Researcher: The surface this nanobody covers is a mostly helical face, with an adjoining loop, on a carrier domain-containing protein from Actinomycetes.

The target sequence: MWDESFGELLRKHLPLLESGDELTPDLSLRDFGLDSMGMVSLLSSLEDMYGVRFVDDALNDDNFATPETLWNALAAMR

The starting nanobody: QVQLVESGGGLVQPGGSLRLSCAASRSISSMDAMGWYRQAPGKERESVASHVRGSMKIYADSVKGRFTISRDNAKNTVYLQMNSLKPEDTAVYYCTTYERGSSELSWGQGTQVTVSS

A model of the two together, with the target as the first chain:
């Protein structure tokens, strides 16, 4: 699954996810407050944290649907 | 940090047009993203249009074909051209930017847009 740093960063971009709520693999990121500007800031932070560079089409609905899909997209780049 | 000042809001009849401007206190050429949000009374703030990673533009479905985001790097200004305005577009419109390495977005103070007959 994802590491602790990924989970902490993701929570910062989910304003509707409360501190006691579980960050489940299938949780809808959009439903918990991730929007287009949030996607960009999250993507840029992941690039810096993991030393990778996403291509422009990585900013899509499939990659940013859930924590699991985003983690898999990141893992494919490493 | 960067200061953002919106202008160009106002009262307009349905079908009308407005152009919002967002002046930044420093260069916008290095920003990873710039965008417009809106918040109507009693509703949550929603993304309207974003200009990301140089040339990519993202619009909410409700405004596609009617709104156009653009920027002028020489003037450090982001624009939102709003055409075919509807009463549903009534809201306070906020400009935002994201600079790589920041922990959060930068926000302007907002400008009111009212579409009413």
């Amino acid at each position: 699954m994802w590491d602790e740093s990924f989970g902490e960063l993701l929570r910062k971009h989910l304003p509707l996810l409360e501190s006691g709520d579980e960050l489940t693999p299938d949780l809808s990121l959009r439903d918990f407050g991730l929007d287009s500007m949030g996607m960009v800031s999250l993507l840029s932070s992941l690039e810096d944290m993991y030393g990778v560079r996403f291509v422009d089409d990585a900013l899509n609905d499939d990659n940013f649907a859930t924590p699991e899909t985003l983690w898999n997209a990141l893992a494919a780049m490493r | 940090q960067v200061q953002l000042v919106e202008s160009g809001g106002g009262l307009v009849q349905p079908g009308g047009s407005l152009r919002l401007s967002c002046a930044a206190s420093r260069s916008i050429s290095s920003m990873d993203a710039m965008g417009w949000y809106r918040q109507a009374p009693g509703k949550e703030r929603e993304s309207v249009a974003s200009h990301v990673r140089g040339s990519m533009k993202i619009y909410a479905d409700s405004v596609k074909g009617r709104f156009t985001i653009s920027r002028d790097n020489a003037k450090n200004t982001v624009y939102l051209q709003m055409n075919s305005l509807k009463p549903e577009d009534t809201a306070v419109y906020y400009c935002t930017t994201y600079e790589r390495g920041s922990s959060e977005l930068s926000w302007g103070q907002g400008t009111q847009v009212t579409v009413s007959s």

What meets what?

Modeller: Numbering runs sequentially along each chain, with no antibody scheme. The target offers hydrophobic M37, V40 and L59, polar S36 and S44, and acidic E47 and D48, met by the binder's CDR loops and some framework. Nothing here is measured: structures and outcomes alike are computed predictions.

Researcher: Each round alters the parent sequence, the best binder so far. Does Y98→G, in CDR3, make it a weaker binder?

Modeller: Yes, it is predicted to be weaker. The tyrosine rests against target S41 and S44. Glycine removes that side chain and probably loosens the loop, leaving no reliable pose.

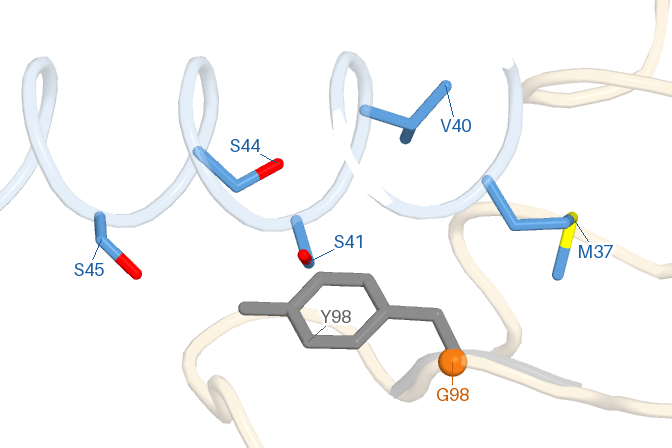
Y98→G on the parent's pose near target V40, S41 and S44, with old side chains gray, new ones orange and target residues blue. In every panel, a dashed line is a polar contact in that particular model; the discussion ignores those that don't recur across predictions.

Researcher: How would you describe the impact of V52→I/R53→S, in CDR2?

Modeller: Negligible, most likely, so the parent stays. Isoleucine keeps target V40 and reaches L59, while serine gives up arginine's links to target S44, E47 and L59. Binder Y98 and R100 gain hydrogen bonds to S44 as D32 loses its own, so gains may offset losses.

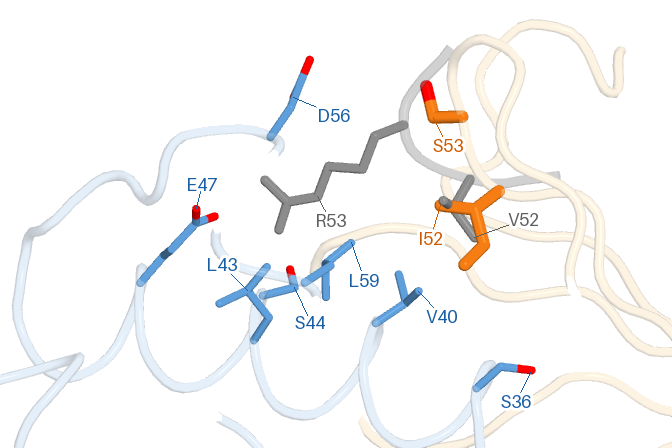
V52→I/R53→S near target V40, S44, E47 and L59.

Researcher: Can the T96→F variant out-bind the parent sequence?

Modeller: No, it is predicted to fall short. This CDR3 threonine only grazes target M37. With phenylalanine the placement becomes uncertain, perhaps because the ring lacks room.

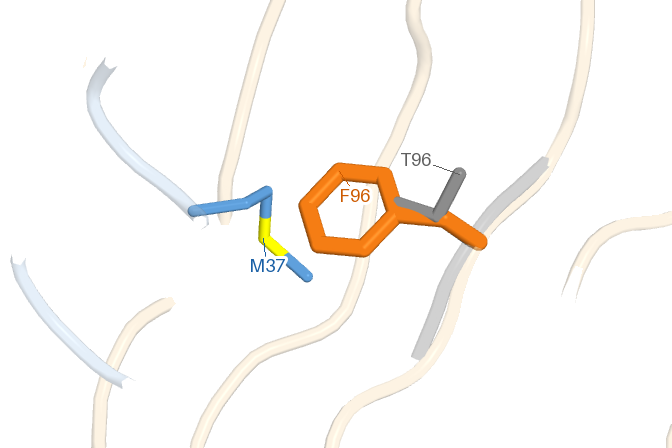
T96→F on the parent's pose beside target M37.

Researcher: Would Y98→S/R100→K help or hurt the interaction?

Modeller: Hurt, in the prediction. Serine removes the ring lying against target S41 and S44, and lysine replaces the CDR3 arginine that pairs with target E47 and D48. The charge is kept, yet no dependable pose emerges, and I can't separate the two changes.

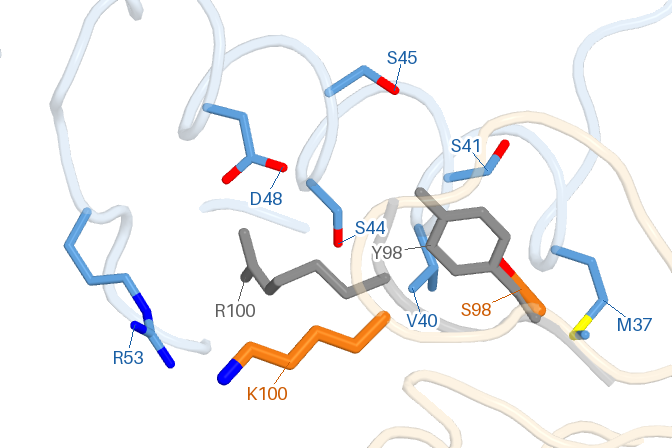
Y98→S/R100→K on the parent's pose near target S41, S44 and D48.

Researcher: Is R100→P/S103→Y better, worse or the same for binding?

Modeller: Predicted worse. Proline cannot form arginine's salt bridges and restricts the CDR3 backbone, while tyrosine adds bulk where serine has no stable contact. Either could explain the poorly defined complex.

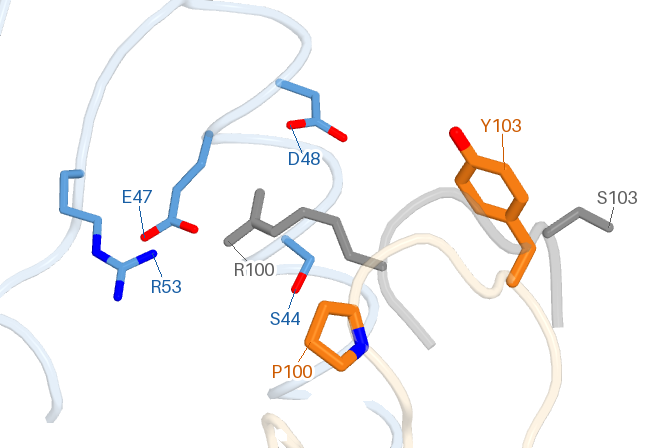
R100→P/S103→Y near target S44, E47 and D48.

Researcher: Does Y98→E confer improved recognition of the target?

Modeller: No, modelled recognition worsens, with no trustworthy pose. Glutamate puts a charge where the ring meets target S41 and S44, plausibly a poor fit on a helix bearing both hydrophobic and acidic residues.

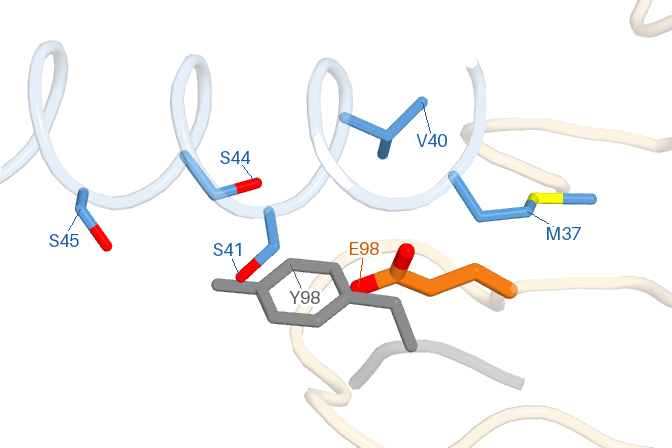
Y98→E near target M37, V40, S41 and S44.

Researcher: Does R100→S/L105→V weaken binding?

Modeller: Yes, by prediction. Both CDR3 side chains shorten, one from the salt bridges with target E47 and D48, the other from target M37. The binder finds no convincing position, and either change could be responsible.

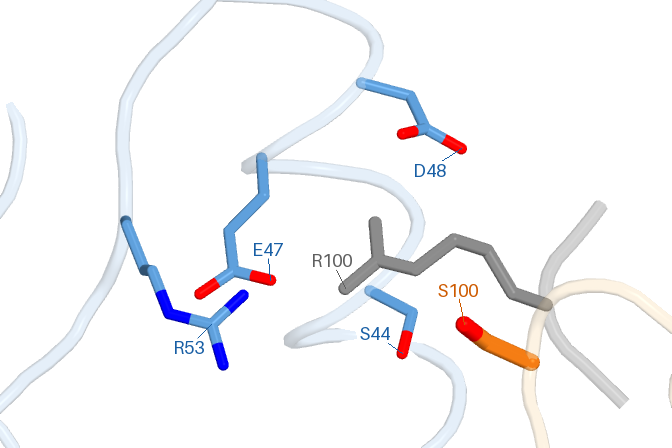
R100→S near target S44, E47 and D48.

Researcher: What is the impact of M34→V/M56→W?

Modeller: Positive, most likely, and this becomes the parent sequence. In CDR2, methionine touches only target L59. Tryptophan spreads across target M39, L59, N60, D61 and F64 and hydrogen-bonds to D61, suggesting a broad ring suits this patch. In CDR1, valine loses methionine's faint touch on target M37, and binder Y98 shifts from target S41 toward V40. This round alone can't divide the credit.

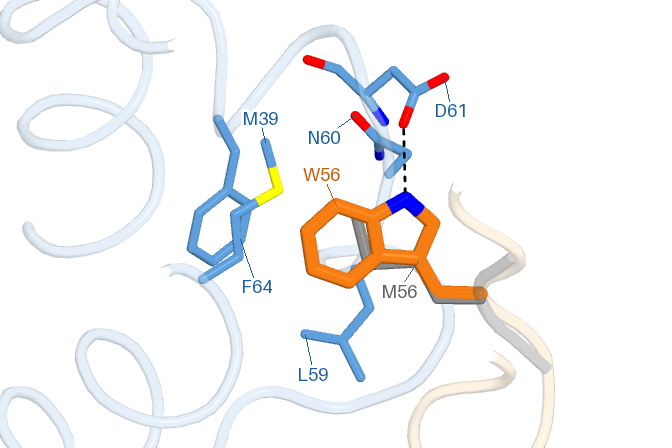
M56→W near target M39, L59, N60, D61 and F64, with the old binder laid onto the new pose.

Researcher: Can A33→L out-bind this parent?

Modeller: Yes, it is expected to, and it carries forward. The CDR1 alanine hardly reaches target V40, whereas leucine sits against both S36 and V40, probably filling spare space. Binder Y98 also gains target M37, though binder S47 and I58 lose contacts with S36.

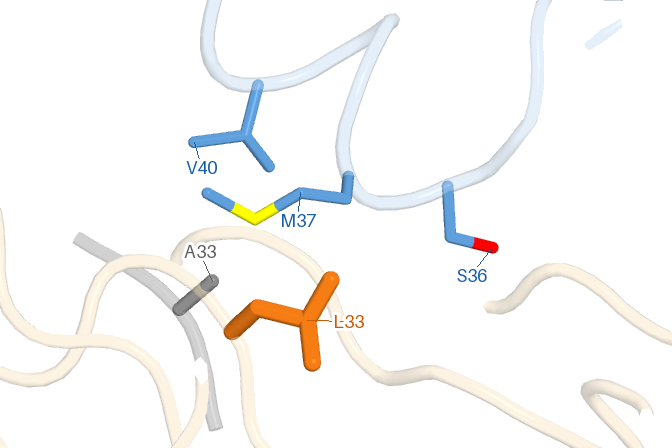
A33→L near target S36, M37 and V40.

Researcher: Would V52→A/S55→Y, both in CDR2, help or hurt?

Modeller: Hurt, and by a large predicted margin. Alanine nearly loses valine's contact with target V40. Tyrosine keeps serine's contact with target D56, bonds to its backbone and reaches L59, but binder Y59 loses its backbone hydrogen bond to target R30. A gap over V40, a ring that displaces the loop, or both may be responsible.

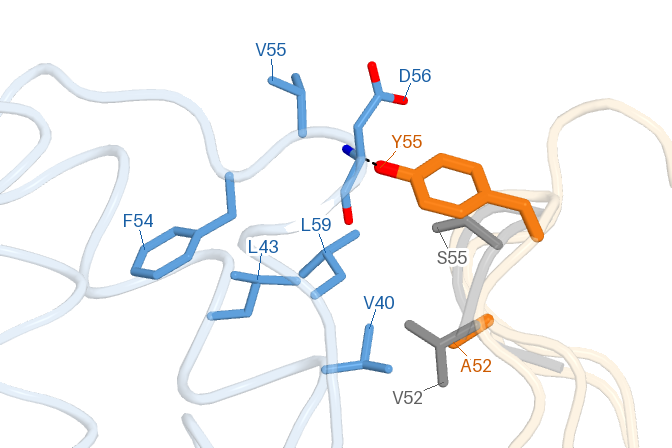
V52→A/S55→Y near target V40, D56 and L59.

Researcher: Is R53→Q/Y59→L, also in CDR2, better, worse or the same?

Modeller: Worse, as modelled. Glutamine keeps target L59 but loses arginine's contact with L43 and salt bridge to E47. The backbone bond from binder position 59 to target R30 also goes. New hydrogen bonds from binder G54 and S55 to target D56 apparently don't compensate.

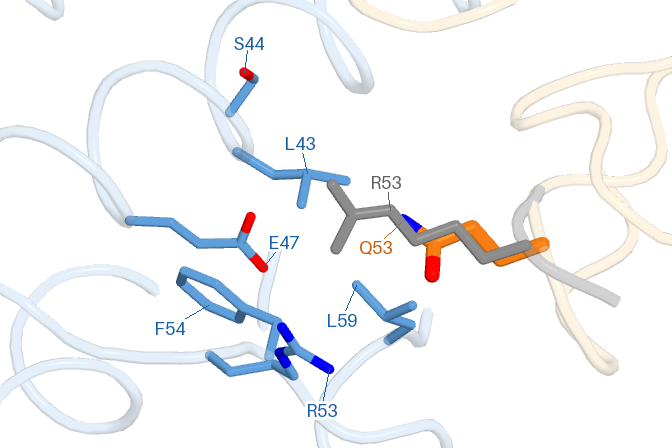
R53→Q near target L43, E47 and L59.

Researcher: Does Y98→I improve recognition?

Modeller: No, predicted recognition is unaffected, and tyrosine stays. Isoleucine covers the same target M37 and V40. Taken with glycine and glutamate in the starting binder, this suggests hydrophobic bulk matters more than the ring itself.

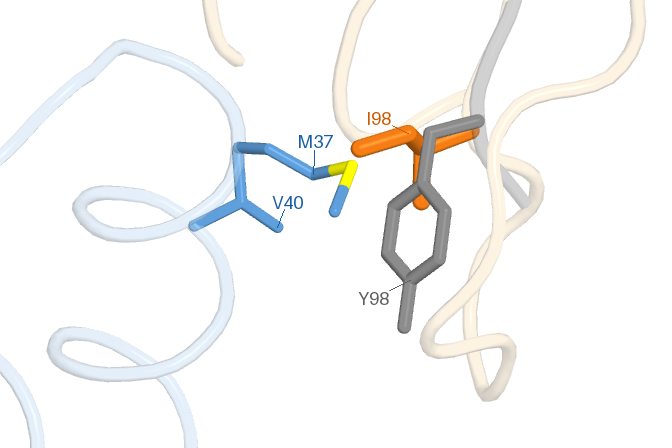
Y98→I against target M37 and V40.

Researcher: Does R100→L make it a weaker binder?

Modeller: No, computed binding is about unchanged, and arginine stays. Leucine trades the salt bridges to target E47 and D48 for packing against V40 and S44. Elsewhere, binder K64 pairs with target D61 and binder L33 loses V40. The charge at 100 therefore seems replaceable.

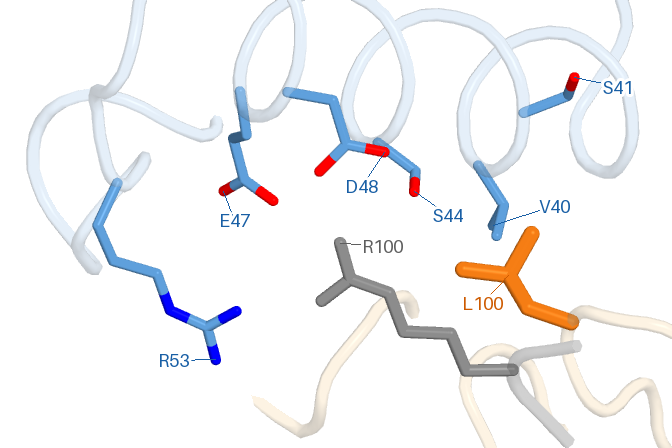
R100→L near target V40, S44, E47 and D48.

Researcher: How would you describe the impact of I58→N/R100→S?

Modeller: Negative, most likely. In CDR2, asparagine turns isoleucine's glancing contacts into packing with target M39 and a hydrogen bond to D61. Serine, however, loses the salt bridges without supplying leucine's packing. That may be the cost, but neither change is tested alone.

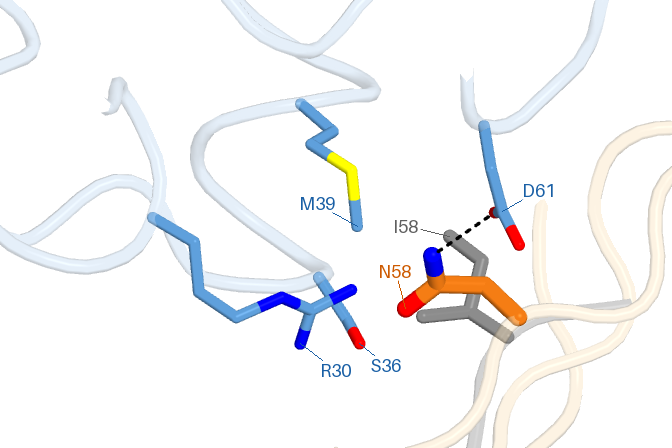
I58→N near target R30, S36, M39 and D61.

Researcher: Can S55→I/L105→M out-bind the parent sequence?

Modeller: Yes, the prediction says it can, making it the new parent. Isoleucine keeps serine's contact with target D56 and adds hydrophobic L59, while flexible methionine meets target M37 as leucine does. The added contact is a plausible cause, though methionine may share the credit.

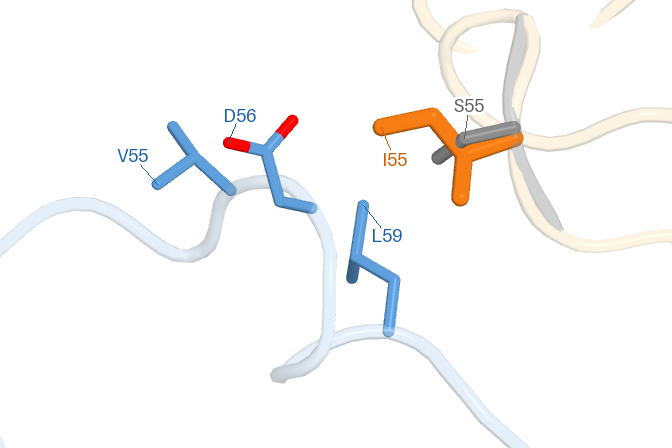
S55→I near target V55, D56 and L59.

Researcher: Would Y98→I help or hurt in this parent?

Modeller: Neither, really, in the model, so tyrosine remains. Both side chains cover target M37 and V40. Binder R100 loses its salt bridge to target E47 with no evident net cost.

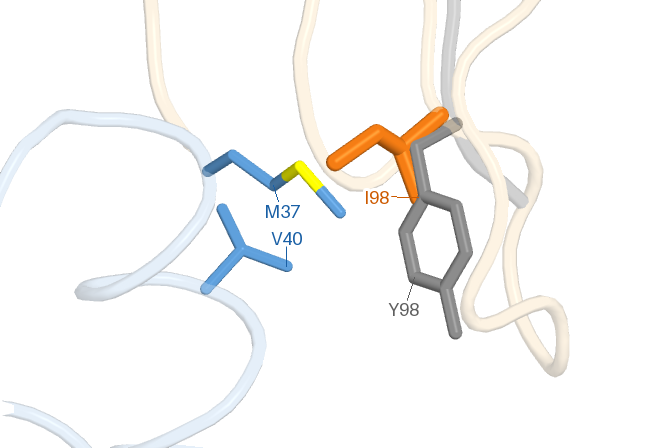
Y98→I in the updated parent, against target M37 and V40.

Researcher: Is restoring methionine with V34→M better, worse or the same?

Modeller: Predicted worse. Neither residue has a lasting contact with the target, so the contacts don't explain it. Valine may support CDR1 from within, and may have contributed when it arrived with W56.

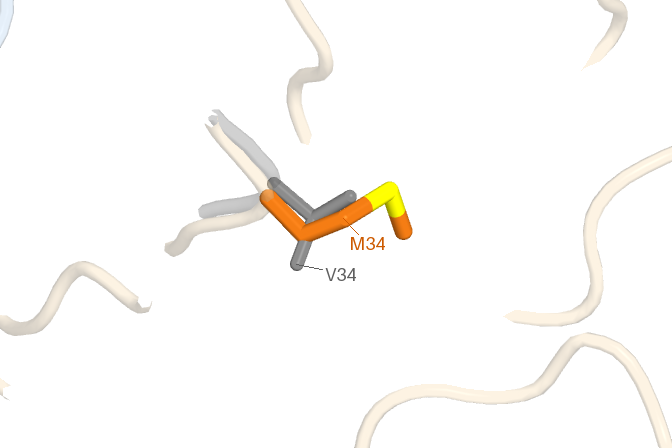
V34→M, with no target residue close enough to draw.

Researcher: Does D32→N, in CDR1, confer improved recognition?

Modeller: No, recognition is expected to worsen. Both side chains lie against target V40. Binder R53 gains a hydrogen bond to target S44, while binder Y98 loses M37. Aspartate's charge may help position nearby loops, but that is an inference.

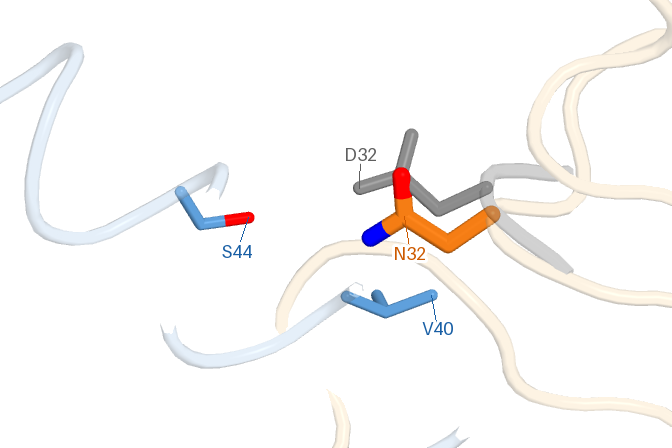
D32→N near target V40 and S44.

Researcher: Does D32→N/V52→A weaken binding?

Modeller: Yes, predicted binding is weaker. Asparagine still meets target V40, but alanine almost lets go of it, despite new hydrogen bonds from binder Y37 to target D35 and S36. Since D32→N is unfavorable alone, alanine's share is unclear.

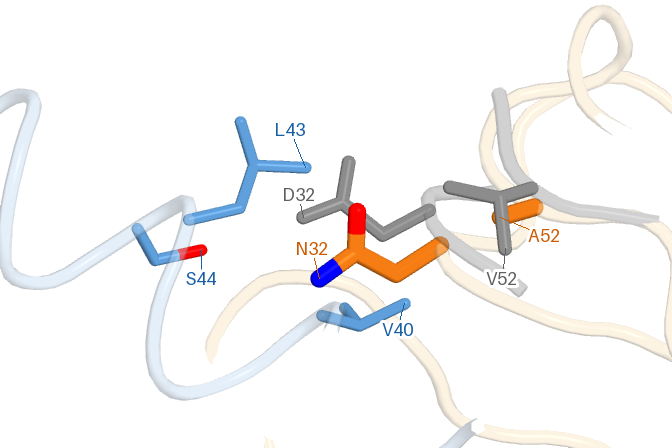
D32→N/V52→A near target V40, L43 and S44.

Researcher: Which design comes out best overall?

Modeller: The one carrying A33→L/M34→V/S55→I/M56→W/L105→M. It is predicted to bind far better than the start, with a confidently modelled interface.

Its sequence: QVQLVESGGGLVQPGGSLRLSCAASRSISSMDLVGWYRQAPGKERESVASHVRGIWKIYADSVKGRFTISRDNAKNTVYLQMNSLKPEDTAVYYCTTYERGSSEMSWGQGTQVTVSS

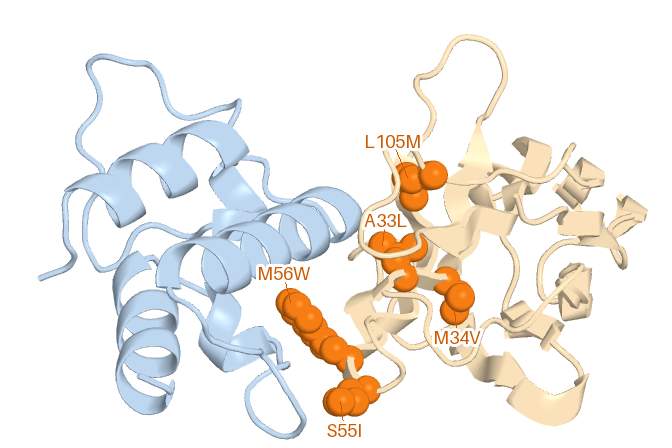
The final complex, with the target pale blue, the binder pale orange and side chains that differ from the start as orange spheres.

Researcher: So what does this target want from a binder?

Modeller: The predictions favor hydrophobic cover for target M37 and V40, from binder L33, V52, M105 and tyrosine or isoleucine at 98. For the patch around target L59, they favor binder I55 and a broad W56 that also reaches target M39 and F64 and hydrogen-bonds to D61, though both arrive with partner changes. Binder D32 is preferred to asparagine, and V34 to methionine.

Around these contacts, binder S47 and S50 hydrogen-bond to target S36, the backbone of binder Y59 bonds to target R30, and binder R53 and R100 pair with the acidic E47 and D48 region. Leucine serves about equally at 100.

The predictions disfavor glycine or glutamate at binder position 98 and phenylalanine at 96. Alanine at 52, tyrosine at 55 and serine or proline at 100 also warrant caution, though they appear only in combinations. Extra hydrogen bonds are no guarantee of stronger predicted binding, especially when packing is lost.